Side-chain replacements in a nanobody designed against an RNase H-like domain protein

The target was a reverse transcriptase RNase H-like domain-containing protein.

Target sequence: MSSPVLIAPDFEKQFKLAVDASDNGIGAVLLQADEHGVDHPVCYYSKKFDKHQKNYSTIEKETLALILGLQHFDVYLGTTSFPITVYTDHNPLTFLSKMKNKNQRLMRWSLFLQSYNVDIKHIKGEDNVVPDSLSRI

Starting nanobody (both chains numbered sequentially): QLQLVESGGGLVQPGGSLRLSCEASGFTSGISVEGWYRQAPGKQRELVAFIRDNGRTRYADSVKGRFTISRDNAKNTVYLQMNSLRPEDTAIYYCAAIVVRGGHVYDYWGKGTPVTVSS

Backbone model:
């Protein structure tokens, strides 16, 4: 009764993406809302960091989670005309500030991120359970 | 190793046109997105236009309707056609490419090509 069930993607509707990073890797889940506005998983993704990536800053790891999530789900996200709502437990204003001026890696990565129409929304870490769990192995 | 070389910059009068080229050489497979940035004196570098591996393009609001980005895969070259040029388009134009492969993000930049729009 309580087990989550994957849904088939509907390319005529908005996709949402929830992402998170840990010290060890990233997790991502592609979502779509049903007719009642309830989000259901379409697909999961996780990837471990190598030893160099483990030394990235927190914001670099979170940005990498977003990039790798977008790339992995590009078959769904690369041609959509809808904005992609991205759920993360990071402050969107800090995210945008770091991308513009202060971090050379994030500035250079911004070309990839700008190629998607993303709308980043903050959610509490306690509410981002699936991507957080995926990021831990 | 991926290398990017820009060309086509120069001096042009307002209302004129230029076509910038960005030729990619070396290991060119797997480019996810390629685009153009510009930096005017005393200003921050800003995105002008990009083209994705699936052909999707996007433009900064300041250049929409005047600039067109396109790609010739046979020549590994991306073009920026710049029409109706204005003095505020004066900048150094940089080509950039992003490759996402094996859980890694690689970025590559050209050295830039200067564009001056003045009478």
């Amino acid at each position: 009764m309580s087990s989550p069930v994957l849904i088939a993607p509907d390319f005529e509707k908005q996709f949402k993406l929830a992402v998170d990073a840990s010290d060890n890797g990233i997790g991502a889940v592609l979502l779509q809302a049903d007719e009642h506005g309830v989000d259901h998983p379409v697909c999961y993704y996780s990837k471990k960091f190598d030893k160099h990536q483990k030394n990235y800053s927190t914001i670099e790891k979170e940005t990498l989670a977003l990039i790798l999530g977008l790339q992995h789900f590009d078959v769904y996200l690369g041609t959509t005309s809808f904005p992609i709502t991205v759920y993360t437990d990071h402050n969107p204003l800090t995210f945008l500030s770091k991308m513009k001026n202060k971090n050379q890696r994030l500035m250079r990565w911004s070309l990839f991120l700008q190629s998607y129409n993303v709308d980043i929304k903050h959610i509490k870490g306690e509410d981002n359970v699936v991507p957080d769990s995926l990021s831990r192995i | 190793q991926l290398q990017l070389v820009e060309s086509g910059g120069g001096l042009v009068q307002p209302g004129g046109s230029l076509r910038l080229s960005c030729e990619a050489s070396g290991f060119t497979s797997g480019i996810s997105v390629e685009g153009w940035y510009r930096q005017a004196p005393g200003k921050q570098r800003e995105l002008v236009a990009f083209i994705r591996d699936n052909g999707r393009t996007r433009y900064a609001d300041s250049v929409k309707g005047r600039f067109t980005i396109s790609r010739d895969n046979a020549k590994n070259t991306v073009y920026l056609q710049m029409n109706s040029l204005r003095p505020e388009d004066t900048a150094i134009y940089y080509c950039a490419a992003i490759v996402v492969r094996g859980g890694h993000v690689y970025d590559y930049w050209g050295k830039g090509t200067p564009v001056t729009v003045s009478s």

All structures were predicted, and all binding changes were computed from them rather than measured.

The first variant carried S32N in CDR1, where serine had hydrogen-bonded to target Gln71 and rested against Phe112. Our model estimated that S32N boosted binding, and it was carried forward. Asn32 kept the bond to Gln71 but lost the Phe112 contact. Its longer amide side chain may have met the glutamine at a better angle.

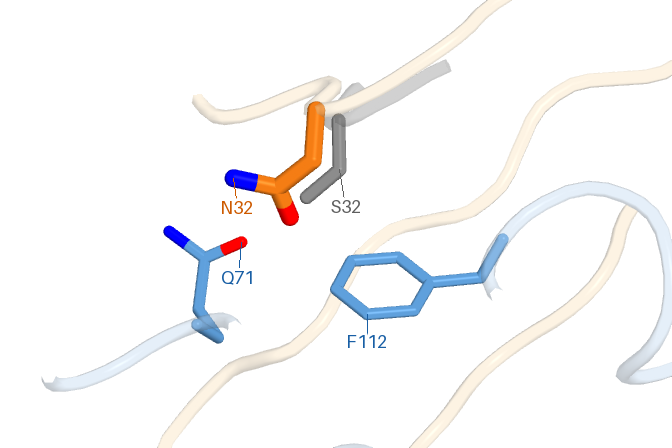
S32N, with the old side chain in gray, the new one in orange, and target Gln71 and Phe112 in blue. Only one of the repeated predictions is pictured each time, with dashes for its possible hydrogen bonds; the discussion ignores those that don't recur across predictions.

F50Q replaced a CDR2 ring that lay against target Leu111, Gln114 and Ser115. The prediction was that this variant might well bind more tightly than the best design so far, and it was retained. Gln50 preserved those contacts and added hydrogen bonds to the backbones of Leu111 and Ser115, which a phenylalanine ring cannot form and which plausibly explained the gain.

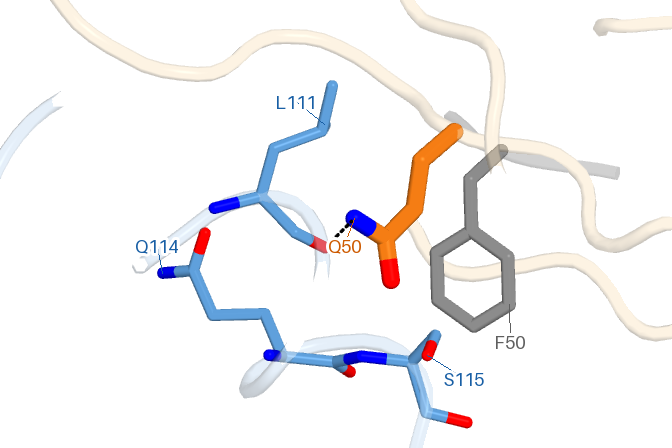
F50Q beside target Leu111, Gln114 and Ser115.

R58Y removed a CDR2 arginine that hydrogen-bonded to the backbone of target Gln114 and touched Ser115. When it came to R58Y, predicted binding got worse. Tyr58 leaned on Gln114 without a hydrogen bond, and bonds from binder Arg52 to target Gln71 and from binder Arg56 to target Gly78 disappeared. The ring may have unsettled the surrounding loop.

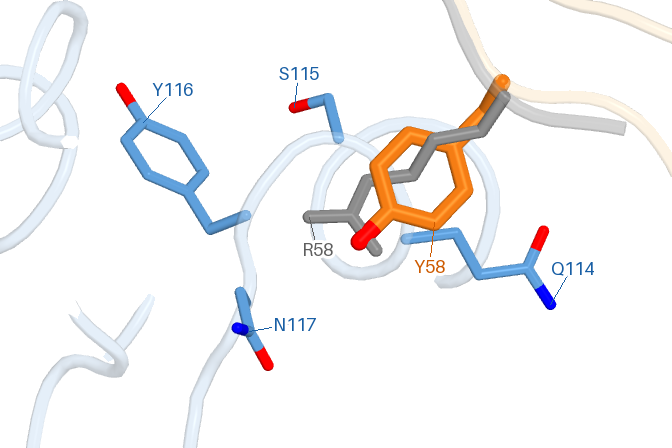
R58Y with target Gln114, Ser115, Tyr116 and Asn117.

V33I lengthened a CDR1 valine seated against target Leu111, Phe112 and Ser115. In the model, V33I made the nanobody bind far worse. Ile33 retained only the Phe112 contact, and binder Val105 parted from target Ile67, suggesting that even one extra carbon disturbed a close fit.

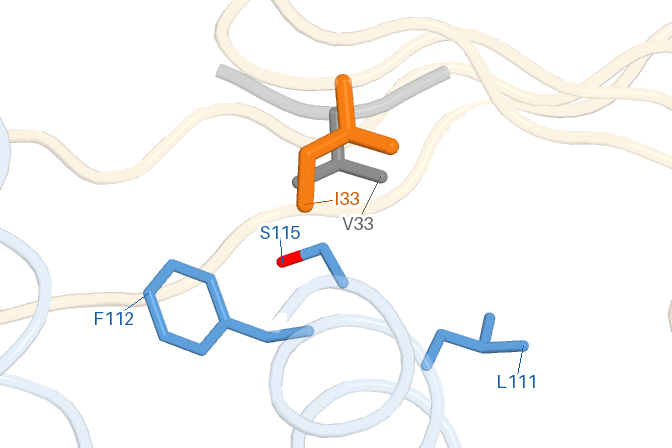
V33I against target Leu111, Phe112 and Ser115.

R58L exchanged the arginine that met target Gln114 and Ser115 for leucine. With R58L in place, the binder was predicted to underperform the best design so far. Leu58 touched Gln114 without bonding to it, and binder Arg52 lost hydrogen bonds to target Gln71 and Ser115. As with tyrosine, bulk without the backbone bond seemed a poor trade.

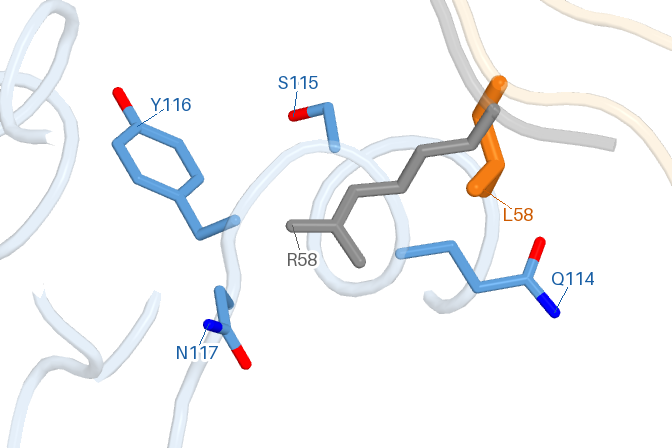
R58L near target Gln114, Ser115, Tyr116 and Asn117.

V33A shortened the valine that contacted target Leu111, Phe112 and Ser115. Our model estimated that this greatly diminished binding. Ala33 made no consistent contact, and binder Gln50 and Arg52 lost hydrogen bonds to target Ser115 and Gln71, respectively. A methyl group was probably too small to cover this largely hydrophobic patch.

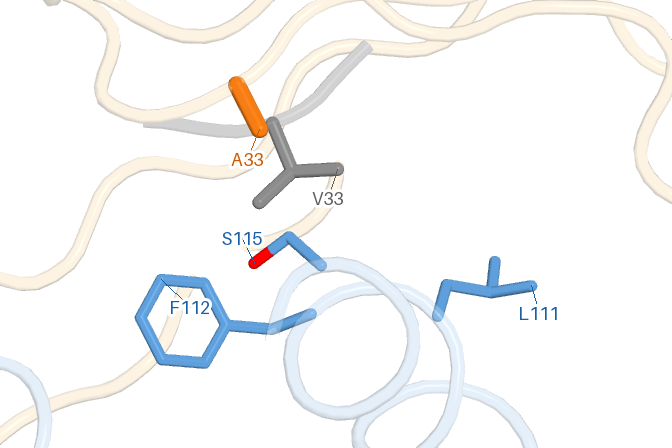
V33A with target Leu111, Phe112 and Ser115.

I98E/G102L altered CDR3, where Ile98 had lain against target Leu111 and Phe112 and Gly102 had only grazed target Lys47. Taken as a pair, the replacements were expected to leave the variant binding far less tightly than the best design so far. It could not be placed reliably on the target, so its contacts were unknown. A carboxylate facing hydrophobic residues would be costly, and losing glycine could restrict the loop, but neither effect was isolated.

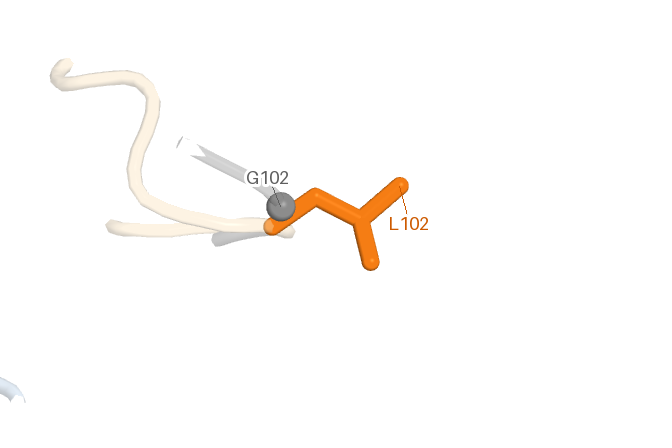
G102L, shown with the variant superimposed on the pose of the earlier design.

R56H replaced a CDR2 arginine that hydrogen-bonded to the backbone of target Gly78. For R56H, computed binding stayed about where it was, and the replacement was not adopted. His56 only brushed target Gly78 and Thr79, and binder Arg52 lost its bonds to target Gln71 and Ser115. The contacts did not explain why these losses were tolerated.

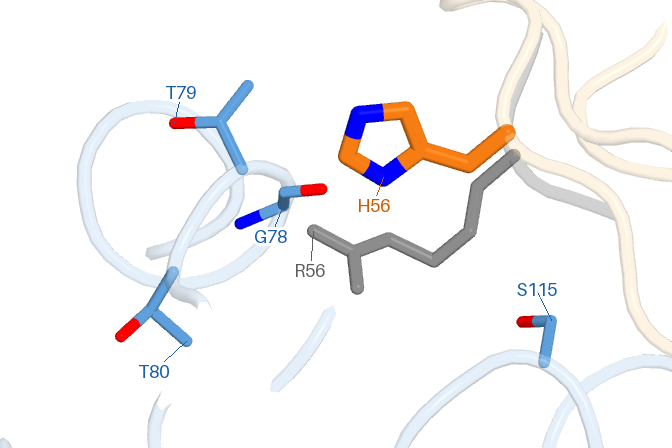
R56H beside target Gly78, Thr79, Thr80 and Ser115.

V105P changed a CDR3 valine in contact with Ile67 and Trp109 of the target. As modelled, it made the nanobody bind much worse. Pro105 kept both contacts and also reached target Leu64, while binder Arg52 again lost its bonds to target Gln71 and Ser115. Because R56H had tolerated those losses, the likelier cause was proline's rigid backbone and missing amide hydrogen.

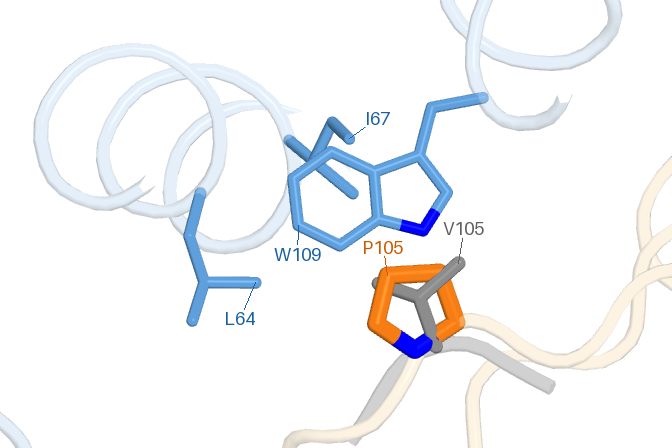
V105P with target Leu64, Ile67 and Trp109.

V33F put an aromatic ring where valine had met target Leu111, Phe112 and Ser115. With V33F in place, the binder appeared in the predictions to fall far short of the best design so far. Phe33 traded target Leu111 for Tyr116, and binder Gln50 and Arg52 both lost hydrogen bonds. Together with isoleucine and alanine, this suggested a space closely matched to valine.

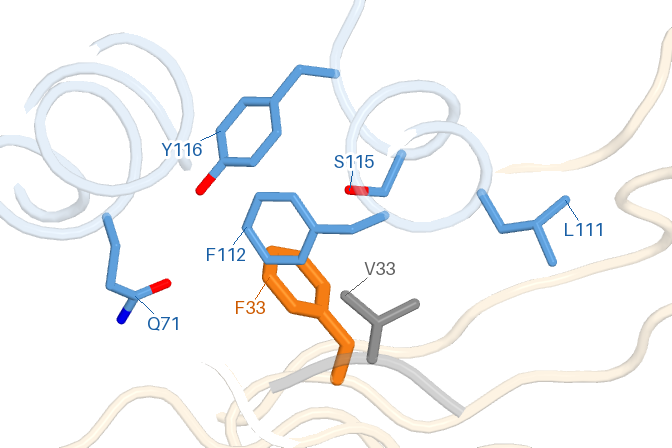
V33F among target Gln71, Leu111, Phe112, Ser115 and Tyr116.

Q50F/R58G restored the starting phenylalanine and removed a nearby side chain. Gln50 had hydrogen-bonded to the target backbone at Leu111 and Ser115, and Arg58 at Gln114. Our model estimated that the pair boosted binding, and both were carried forward with S32N. Phe50 rested on Ser115 and Gly58 made no lasting contact, so the contacts offered no direct explanation. This design differed from the first variant only by R58G, implying that glycine helped when Phe50 was present, perhaps by relieving crowding. Glycine was not tested alongside Gln50.

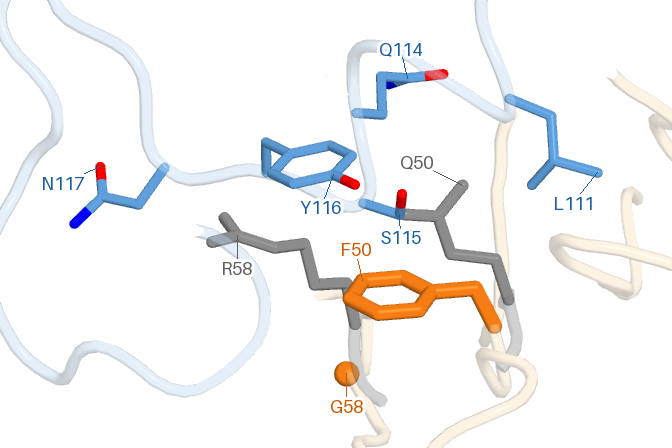
Q50F/R58G with target Leu111, Gln114, Ser115, Tyr116 and Asn117.

V100T introduced a hydroxyl at a CDR3 valine that touched target Ile67, Gln71 and Phe112. Taken alone, V100T gave a variant that, by prediction, might well bind less tightly than the best design so far. Thr100 kept only Phe112. Since threonine and valine are similar in shape, added polarity in a mostly nonpolar site was the probable cause.

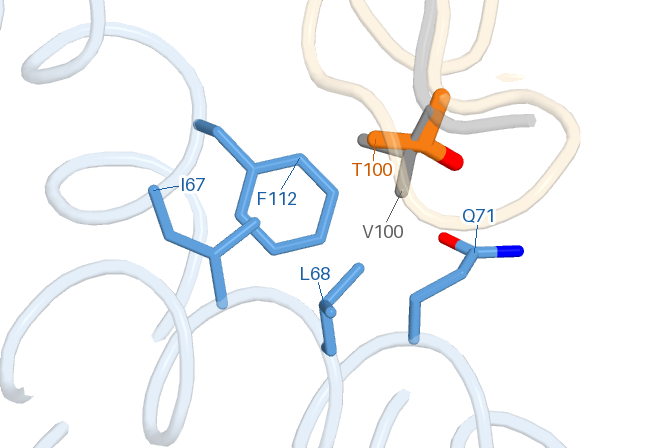
V100T near target Ile67, Leu68, Gln71 and Phe112.

A96L enlarged an alanine at the base of CDR3 that had scarcely reached target Leu111. When it came to A96L, modelled binding got worse. Leu96 made fuller contact with Leu111, and binder Trp109 came to rest against target Arg108. These added contacts did not account for the decline, although leucine may have crowded its neighbours.

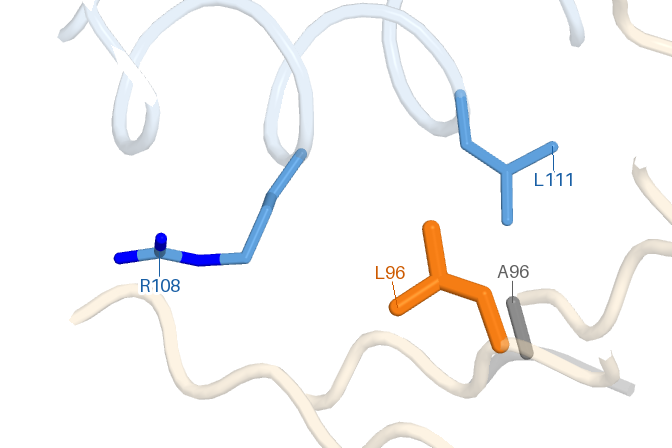
A96L beside target Arg108 and Leu111.

F50K/R52N changed CDR2, where Phe50 had touched target Ser115. Arg52 had formed a salt bridge with target Asp74, hydrogen-bonded to the Gly78 backbone and lain along Ser115 and Tyr116. By computation, the pair made the nanobody bind far worse. Lys50 bonded to the Ser115 backbone, but Asn52 held no stable contact and binder Asn32 lost its bond to target Gln71. Losing the arginine's reach and charge was a plausible cause, though the lysine's contribution could not be separated.

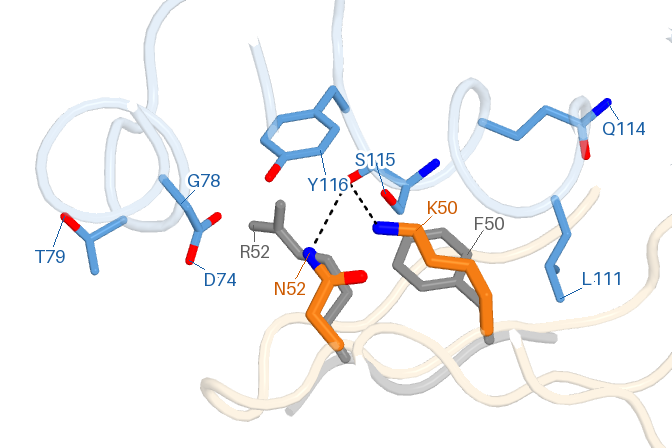
F50K/R52N with target residues including Asp74, Gly78, Ser115 and Tyr116.

D107Q neutralized a CDR3 aspartate that formed a salt bridge with target Arg108. With D107Q in place, the binder was predicted to underperform the best design so far by a wide margin. Gln107 still touched Arg108 and hydrogen-bonded to its backbone, which apparently could not substitute for the charge pair.

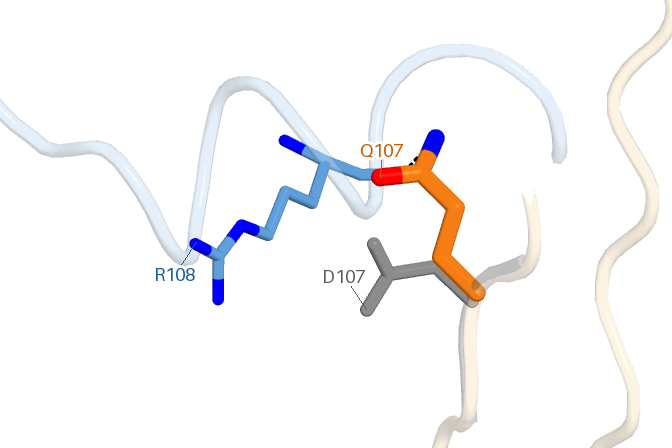
D107Q facing target Arg108.

The best design overall carried S32N/R58G, position 50 having returned to phenylalanine. Its interface was modelled with confidence, and it was predicted to bind far better than the starting nanobody.

Final sequence: QLQLVESGGGLVQPGGSLRLSCEASGFTSGINVEGWYRQAPGKQRELVAFIRDNGRTGYADSVKGRFTISRDNAKNTVYLQMNSLRPEDTAIYYCAAIVVRGGHVYDYWGKGTPVTVSS

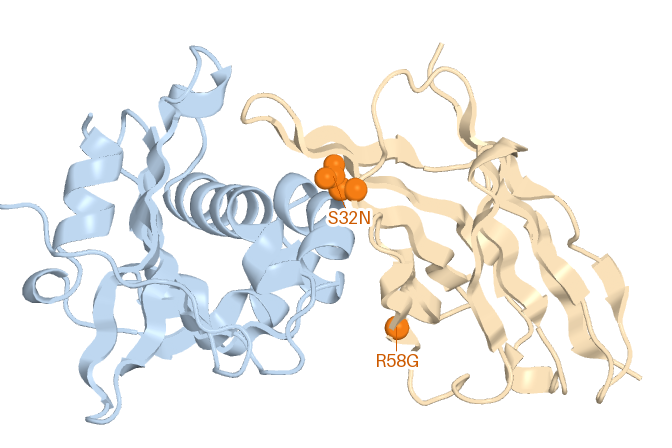
The final complex, with the target in pale blue, the binder in pale orange and the side chains that differ from the start as orange spheres.

Overall, the predictions favored closely fitted aliphatic side chains on the target's helices: binder Val33 and Ile98 against Leu111 and Phe112, and binder Val100 and Val105 against Ile67. Around this core they favored complementary charges, pairing binder Asp107 with target Arg108 and, less directly tested, binder Arg52 with target Asp74. Framework Tyr37, which was never varied, added hydrogen bonds to target Ser110, Leu111 and Gln114. Elsewhere on the binder, the predictions preferred asparagine at 32, facing target Gln71, and glycine at 58 alongside Phe50, while position 56 tolerated histidine. They disfavored resizing Val33, placing leucine at 96, placing leucine or tyrosine at 58, adding polarity at 100, introducing proline at 105 and removing the negative charge at 107.